# Side-chain changes in a minibinder against RuvC

The target is the crossover junction endodeoxyribonuclease RuvC from Candidatus Kinetoplastibacterium, possibly a single domain of it: MRVIGIDPGLRRTGFGIIDQNGQSVRYITSGTIIVPTNIPLAERLKVIFDNLNQVIEETNPLVAAMEIIFMNTNPATTLLLGQARGAALCAIANNDIKVYEYTALQIKKAVVGTGRAAKNQVQMMVQRLLSLNGLPSPDSADALSCALCHSNINQFRKITNNSQYKDINDKDKTIKNGRLI

The starting design is a 64-residue minibinder: MKILIMLLSDDYSYLAKRNGGRYYFKKHNSNIVLEYNEKTDEITIMSYEDFLDEIDDDDDDDDI

Predicted starting complex, target first:
């Protein structure tokens, strides 16, 4: 199952794509959309939409993952982030992809093992978890973290659902290492 | 190099290579430039104008 993580921003929008296969994850690609700051807002939103749409079309993810933000806590910054987020959500919907949203706490716990993590700790753990050749940029790392969070939670849900129903025809399901984190 | 294979199957033309293993491609009939970073496998998507501005800042016409 291919997952795209998205970290929206009006200056820089991050994306990261992984494949989840059972308990393993594999890096596909990641990067940043540079959004011009000297053009009208509508055109900036269109840059986000058009380029995310292109990334989605070329990588063909099944689902998307994003961070939940509280739109009411920091009015000016939250409003601007909400606009970039809206453009990203439109690109996802334009491709009929389901979006899953996670709190910053959920994402950091899934990637680093704690809800309080420095930005470089997130980058280092993303590099380790995906066996990346170099330290990912902050934008790539934040986007990949969303995708990794989804994969972690989705893997946990799949295991608990199988425990509920007991798959009588599938004996390939084993819990390697005996842990669900 | 998986990204380079993908770019060759689309309407992209190679533009340049710069220090640090960075490769640049322009999408045909578009204002989009892709930067591929060989060291990190990351893609940066920018406008052609932003690409030109970045080259001017780094190169300042001293190499060509």
């Amino acid at each position: 199952m291919r997952v795209i993580g998205i970290d929206p921003g009006l200056r820089r929008t991050g994306f990261g794509i992984i494949d989840q296969n059972g308990q393993s994850v594999r890096y596909i690609t990641s990067g940043t959309i540079i959004v011009p700051t000297n053009i009208p807002l509508a055109e900036r939103l269109k840059v986000i939409f058009d380029n995310l749409n292109q990334v989605i079309e070329e990588t063909n993810p099944l689902v998307a993952a994003m961070e939940i933000i509280f739109m009411n806590t920091n009015p000016a910054t939250t409003l601007l982030l909400g606009q970039a987020r809206g453009a990203a959500l439109c690109a996802i919907a334009n491709n009929d992809i389901k979006v899953y949203e996670y709190t910053a706490l959920q994402i950091k716990k899934a990637v680093v093992g704690t809800g309080r993590a420095a930005k470089n700790q997130v980058q280092m753990m993303v590099q380790r978890l995906l066996s990346l050749n170099g330290l990912p940029s902050p934008d790539s790392a934040d986007a990949l973290s969303c995708a990794l969070c989804h994969s972690n939670i989705n893997q946990f849900r799949k295991i608990t659902n199988n425990s509920q129903y007991k798959d009588i025809n599938d004996k390939d399901k084993t819990i390697k290492n005996g842990r669900l984190i | 190099m998986k990204i380079l294979i993908m770019l060759l199957s689309d309407d992209y033309s190679y533009l340049a290579k710069r220090n640090g293993g960075r490769y640049y491609f322009k999408k045909h009939n578009s204002n989009i430039v892709l930067e591929y970073n060989e060291k990190t496998d990351e893609i940066t998507i920018m406008s052609y104008e932003d690409f030109l501005d970045e080259i001017d800042d780094d190169d300042d016409d001293d190499d060509i």

The binder's fourth strand pairs with a target strand through backbone hydrogen bonds to Ser30, Thr32 and Ile34. Its first helix rests against target Thr29 and Glu58, while binder Glu42 reaches target Ser137 and Ser140.

All structures and outcomes here are computed predictions, not measurements. Each step changes the binder and is compared with the reference, the best design up to that point.

## Step 1: L34W and I43V

How does the L34W/I43V variant stack up against the starting design? It is predicted to bind better, and becomes the reference.

On the binder's third strand, Leu34 has no steady target contact, whereas the larger Trp34 reaches target Gln54. On the fourth, Val43 keeps isoleucine's packing on target Phe15 and its backbone hydrogen bonds. The added tryptophan surface may help, but neither change is tested alone.

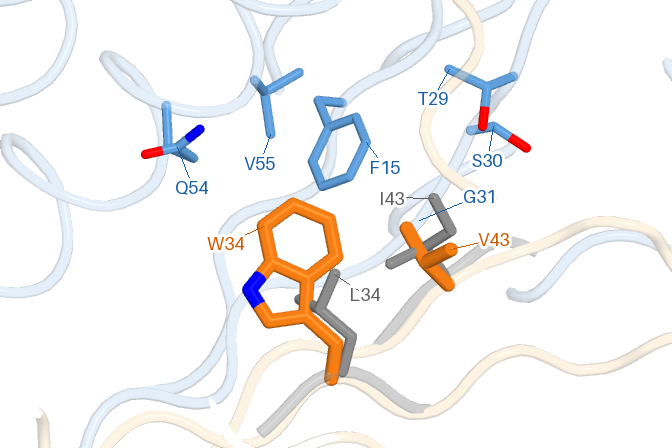
L34W and I43V near target Phe15, Ser30 and Gln54, with old side chains gray, new ones orange and target residues blue. Only one of the repeated predictions is pictured each time, with dashes for its possible hydrogen bonds; the text goes by what most predictions agree on, which may be fewer bonds.

## Step 2: I32H and I45N

Do I32H and I45N improve binding? No, predicted binding is far worse, and the model cannot place the binder reliably.

Binder Ile32 only grazes target Asn51, but Ile45, in the pairing strand, lies against target Ile33 and Asn51. Polar asparagine plausibly suits that partly hydrophobic patch poorly, though histidine may share the blame.

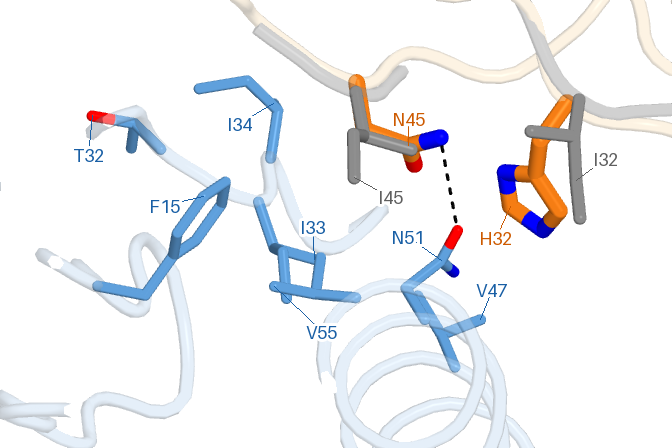
I32H and I45N beside target Phe15, Ile33 and Asn51.

## Step 3: M1E and E42K

What do M1E and E42K do to affinity? They sharply reduce predicted affinity, leaving the binding mode uncertain.

The binder's terminal Met1 hardly meets target Glu58. Its Glu42, however, hydrogen-bonds to target Ser30, Ser140 and the Ser137 backbone. Lysine cannot accept hydrogen bonds as a carboxylate does, making E42K the likelier cause.

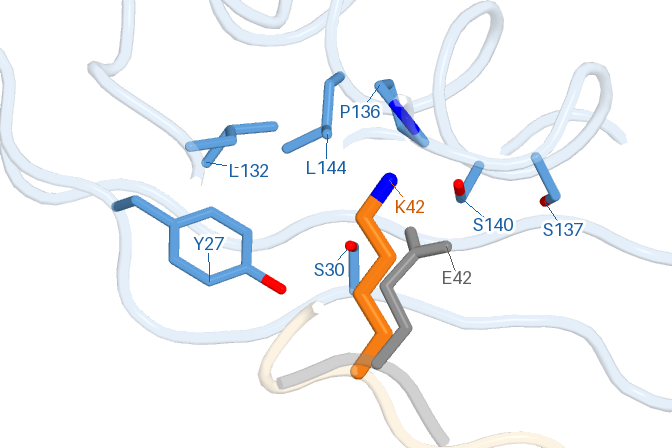
E42K, laid onto the earlier design's pose, near target Ser30, Ser137 and Ser140.

## Step 4: T44S and I45M

True or false: T44S with I45M strengthens binding. False; modelled binding is much weaker, and no dependable arrangement emerges.

Serine lacks a methyl group of binder Thr44, which rests on target Ile34. Methionine keeps position 45 hydrophobic but is longer and more flexible. Both changes remove beta-branching, which favors strands, so the pairing strand may suffer.

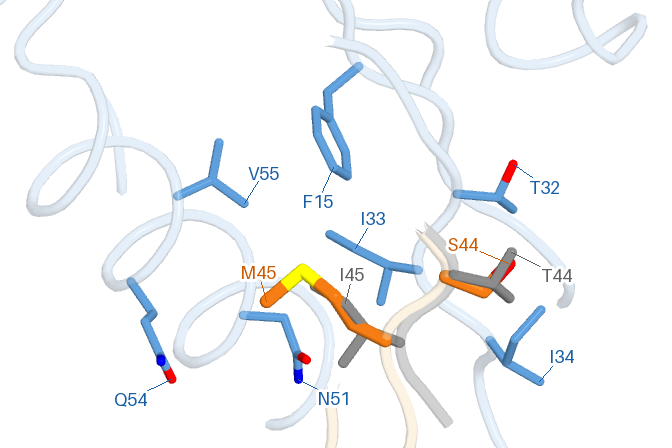
T44S and I45M beside target Phe15, Ile33 and Ile34.

## Step 5: K2L

Would K2L compromise the binder's hold? Unlikely; the hold is predicted to tighten, and K2L joins the reference.

Lys2, in the binder's first helix, has no lasting target contact. Leu2 brushes target Arg2, Ile28, Glu58 and Thr59. The gain could reflect this light hydrophobic contact or the removal of a positive charge near the target's arginine.

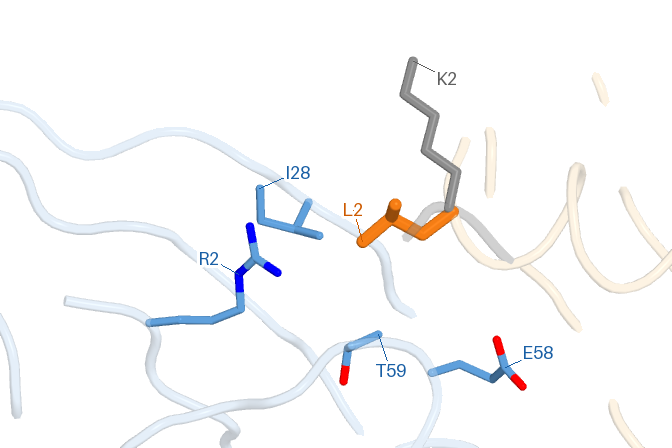
K2L near target Arg2, Ile28, Glu58 and Thr59.

## Step 6: F51Y

How does F51Y compare with the reference? Predicted binding is roughly level, so the change is not kept.

Neither ring at this position in the binder's second helix steadily touches the target, so the added hydroxyl has no evident partner there.

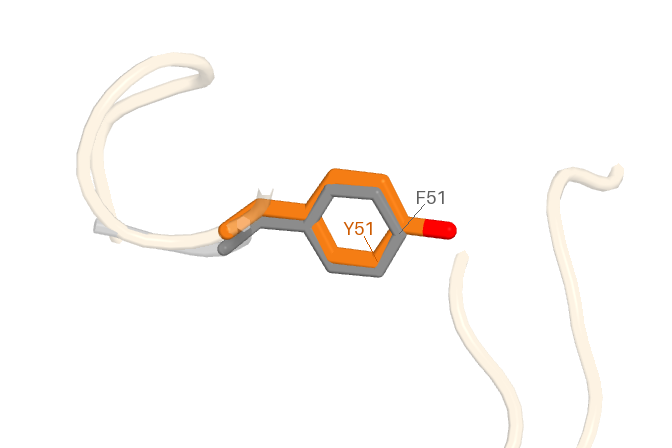
F51Y, with no target residue close enough to draw.

## Step 7: I32V and T44V

Do I32V and T44V improve binding? Yes, the prediction improves, and both are carried forward.

Binder Val32 grazes target Asn51 as isoleucine does. Val44 keeps threonine's branched shape but trades its hydroxyl for a methyl, plausibly a better match for target Ile34, although its share is not isolated. The gain comes despite lost hydrogen bonds from binder Asp41 and Glu42 to target Asn133 and Ser30, respectively.

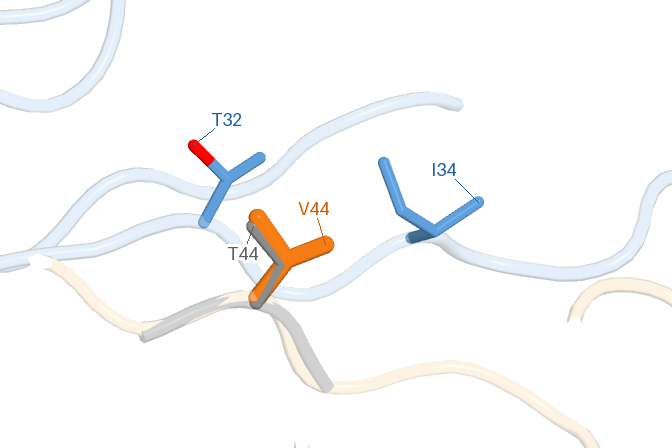
T44V beside target Thr32 and Ile34.

## Step 8: E38S

What does E38S do to affinity? It leaves predicted affinity about the same and is not adopted.

Neither glutamate nor serine in this binder loop makes steady target contact, which probably explains why losing the charge matters little.

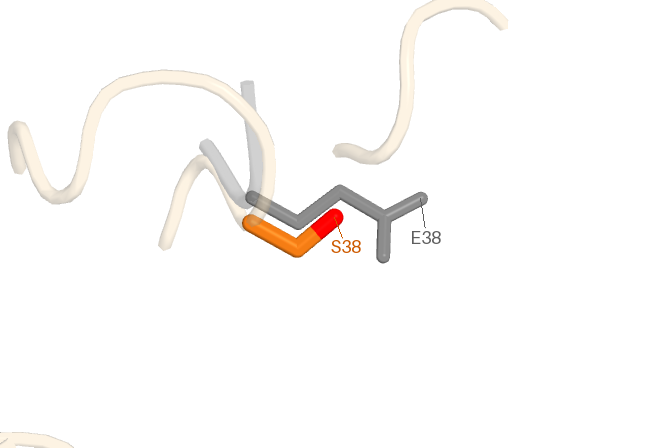
E38S, with no target residue within drawing range.

## Step 9: E35L, F51Y and D62I

True or false: E35L, F51Y and D62I together strengthen binding. True, computed binding improves, and all three enter the reference.

These positions, in the binder's third strand, second helix and acidic tail, lack steady target contacts before and after. Binder Thr40 gains a backbone hydrogen bond to target Tyr27, but the contacts do not explain how. Since F51Y alone is neutral in step 6, removing two acidic side chains may help indirectly.

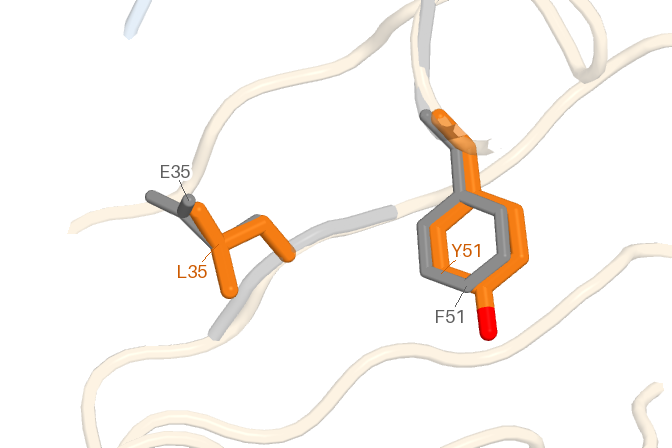
E35L and F51Y, with no target residue near enough to show.

## Step 10: V43A and S47E

Would V43A and S47E compromise the hold? Yes, it is expected to weaken greatly.

Binder Ala43 retains the backbone hydrogen bonds but loses valine's contact with target Phe15. Further along the strand, Glu47 lies against target Pro36, which serine only skims. The lost hydrophobic contact is the likelier problem, suggesting that backbone pairing alone is insufficient.

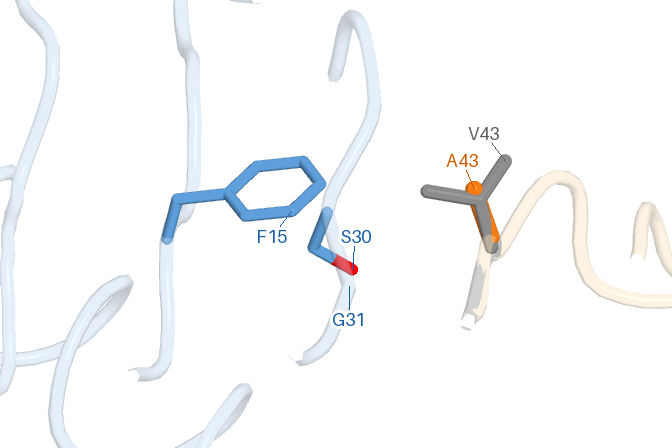
V43A beside target Phe15, Ser30 and Gly31.

## Step 11: I3Y and M6T

Where does the I3Y/M6T variant stand against the reference? Far behind it in predicted binding.

In the binder's first helix, Tyr3 keeps target Thr29 but exchanges Glu58 for Phe15. Thr6 hydrogen-bonds to target Glu58 but gives up methionine's contact with Gln54. Backbone hydrogen bonds from binder residues 39 to 41 also rearrange, so the altered helix may seat the binder differently.

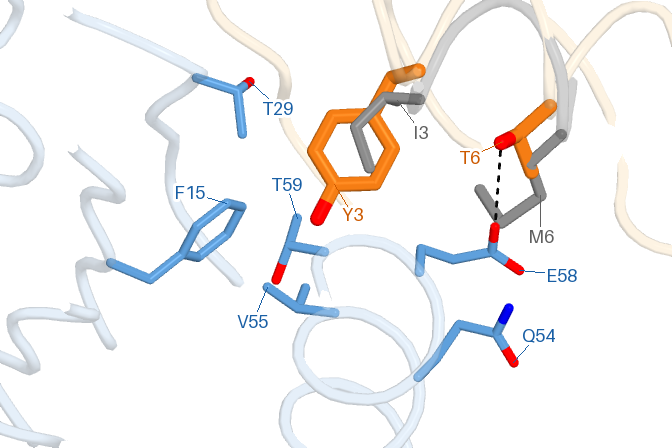
I3Y and M6T near target Phe15, Thr29, Gln54 and Glu58.

## Step 12: K27R and E42P

Do K27R and E42P improve binding? No, they make modelled binding far worse, with no trustworthy placement.

Binder Lys27, on the second strand, hydrogen-bonds to target Gln54, as arginine could in principle. Proline at 42 seems more disruptive: it removes the carboxylate that engages target Ser137 and Ser140, and fits poorly in a strand.

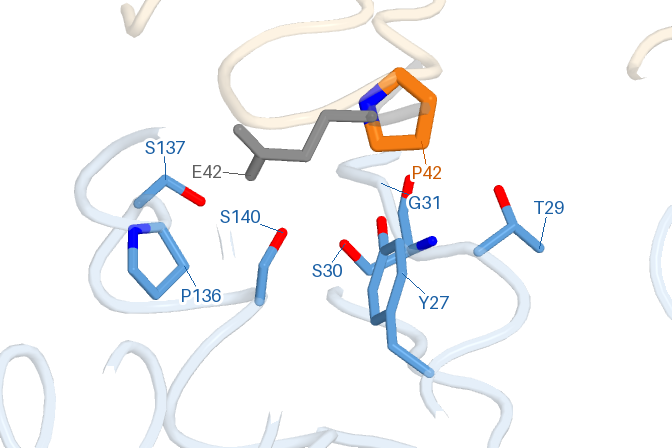
E42P near target Ser30, Ser137 and Ser140.

## Step 13: D41T, E42K and I45L

What happens to affinity with D41T, E42K and I45L? Predicted affinity falls steeply, and the binder's position becomes uncertain.

All three lie in the pairing strand. Binder Asp41 bonds to target Thr29 through the backbone, which threonine could preserve. Lys42 again removes the carboxylate, and Leu45 moves the branch point of a side chain fitted against target Phe15, Ile33 and Asn51. Their effects cannot be separated.

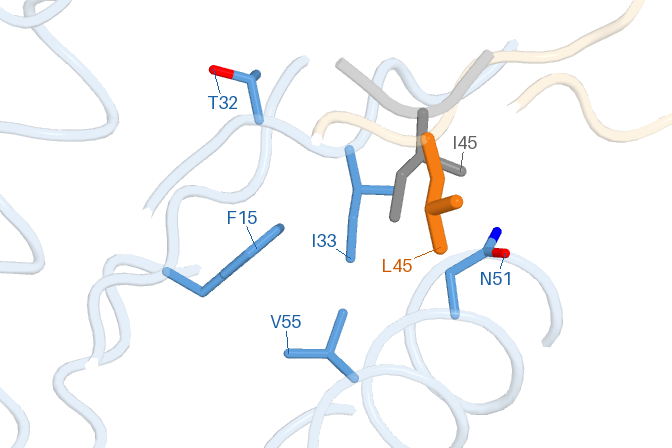
I45L, laid onto the earlier design's pose, beside target Phe15, Ile33 and Asn51.

## Step 14: M6I

True or false: M6I strengthens binding. False; predicted binding gets weaker.

Binder Met6 spans target Gln54 and Glu58, while the shorter, branched Ile6 reaches only Glu58. Binder Trp34 also loses Gln54, and new contacts from binder Tyr12 and Lys27 apparently do not compensate. This single change suggests that methionine's shape and reach matter.

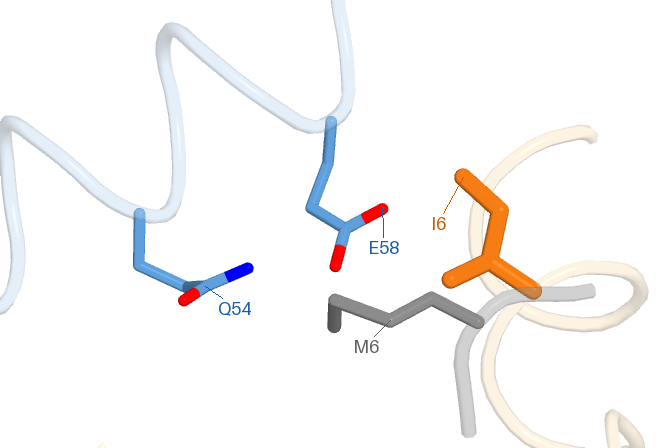
M6I beside target Gln54 and Glu58.

## Step 15: M6R and E42D

Are M6R and E42D likely to compromise the hold? Yes, the predicted hold is much weaker.

Binder Arg6 forms a salt bridge with target Glu58 but, like Thr6 and Ile6, misses Gln54. The shorter Asp42 keeps target Ser140 and the Ser137 backbone, while trading the Ser137 side chain for Ser30. Complementary charge and a retained carboxylate appear insufficient to preserve the fit.

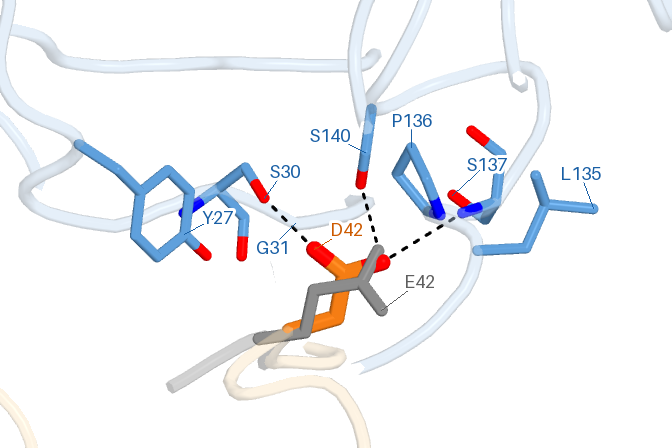
E42D near target Ser30, Ser137 and Ser140.

## Step 16: K39Q and D50F

How does the K39Q/D50F variant measure up? It is roughly level in computed binding, and the reference stays.

In the binder's loop, Gln39 keeps lysine's backbone hydrogen bond to target Asn133. In its second helix, Phe50 settles against target Ile34, which aspartate scarcely reaches, yet the extra contact brings no clear net benefit.

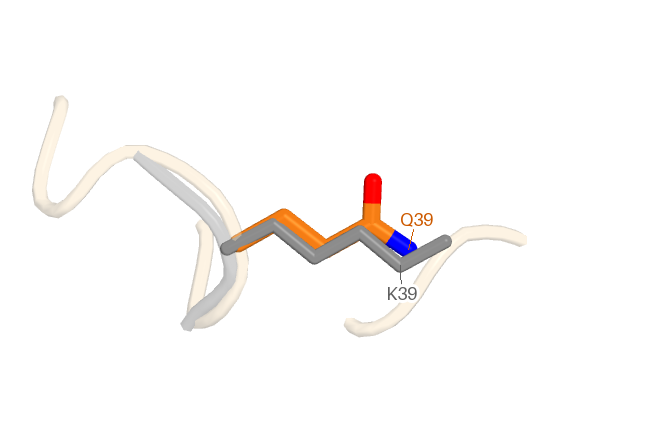
K39Q, with no target residue close enough to draw.

## Step 17: S9T, V43I and M46L

Do S9T, V43I and M46L improve binding? No, predicted binding is worse.

Binder loop position 9 has no steady target contact either way. Ile43 makes the same contacts as valine, and Leu46 meets target Ile34 more fully than methionine. Elsewhere, binder Trp34 gains target Val55, Ile3 loses target Thr29, and the loop's backbone bonds shift. These mixed effects identify no single cause.

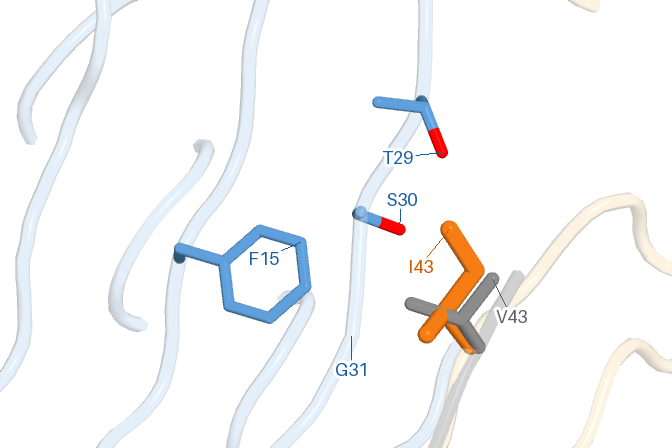
V43I beside target Phe15, Thr29 and Ser30.

## Step 18: M6Q, E42Q and I45Q

What do M6Q, E42Q and I45Q do to affinity? They greatly reduce predicted affinity, and no reliable complex emerges.

Glutamine replaces the binder's hydrophobic contacts with target Gln54 and Glu58 at position 6, and with target Phe15 and Ile33 at position 45. It also neutralizes the carboxylate facing the target's serines. Any of these could contribute.

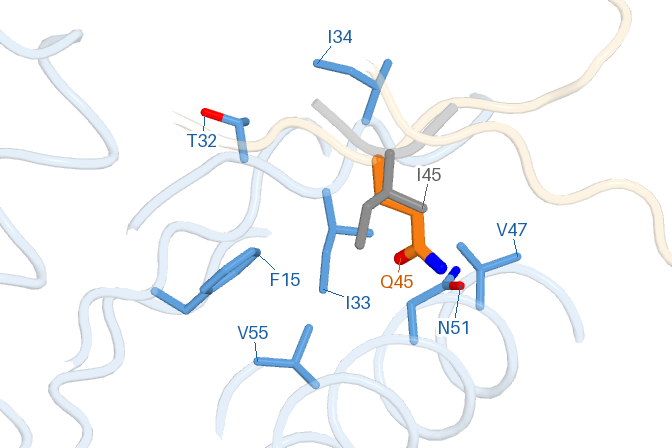
I45Q, laid onto the earlier design's pose, beside target Phe15, Ile33 and Asn51.

## What this target wants from a binder

The best design overall comes from step 9: MLILIMLLSDDYSYLAKRNGGRYYFKKHNSNVVWLYNEKTDEVVIMSYEDYLDEIDDDDDDIDI

It carries K2L, I32V, L34W, E35L, I43V, T44V, F51Y and D62I. Its interface is confidently modelled, and it is predicted to bind far better than the start.

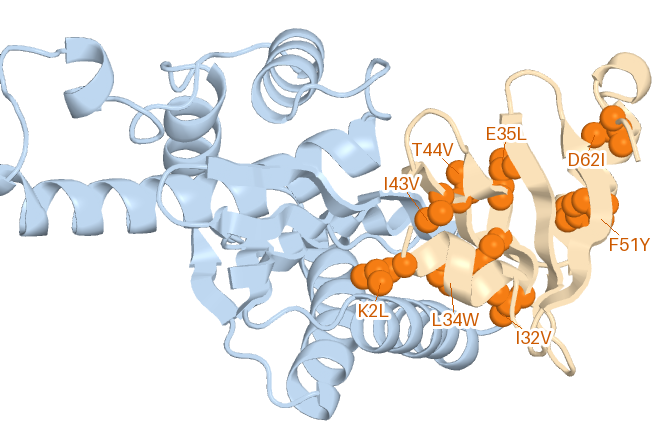
The final complex, with the target pale blue, the binder pale orange and side chains differing from the start as orange spheres.

The predictions favor a binder strand paired with target Ser30, Thr32 and Ile34 and carrying branched hydrophobic side chains: Val43 on target Phe15, Val44 on target Ile34, and Ile45 against target Phe15, Ile33 and Asn51. Beside them, they favor binder Glu42 accepting hydrogen bonds from target Ser137 and Ser140. Every variant replacing residue 42 or 45 fares far worse, though always with other changes present.

In the binder's first helix, the predictions favor hydrophobic Leu2 and Ile3, with the long, flexible Met6 spanning target Gln54 and Glu58. Binder Trp34 and Lys27 supply further packing and a hydrogen bond at Gln54.

They argue against shrinking position 43 to alanine, putting polar residues at 45, removing or shortening the acidic side chain at 42, and trading the reach of Met6 for a polar bond to target Glu58.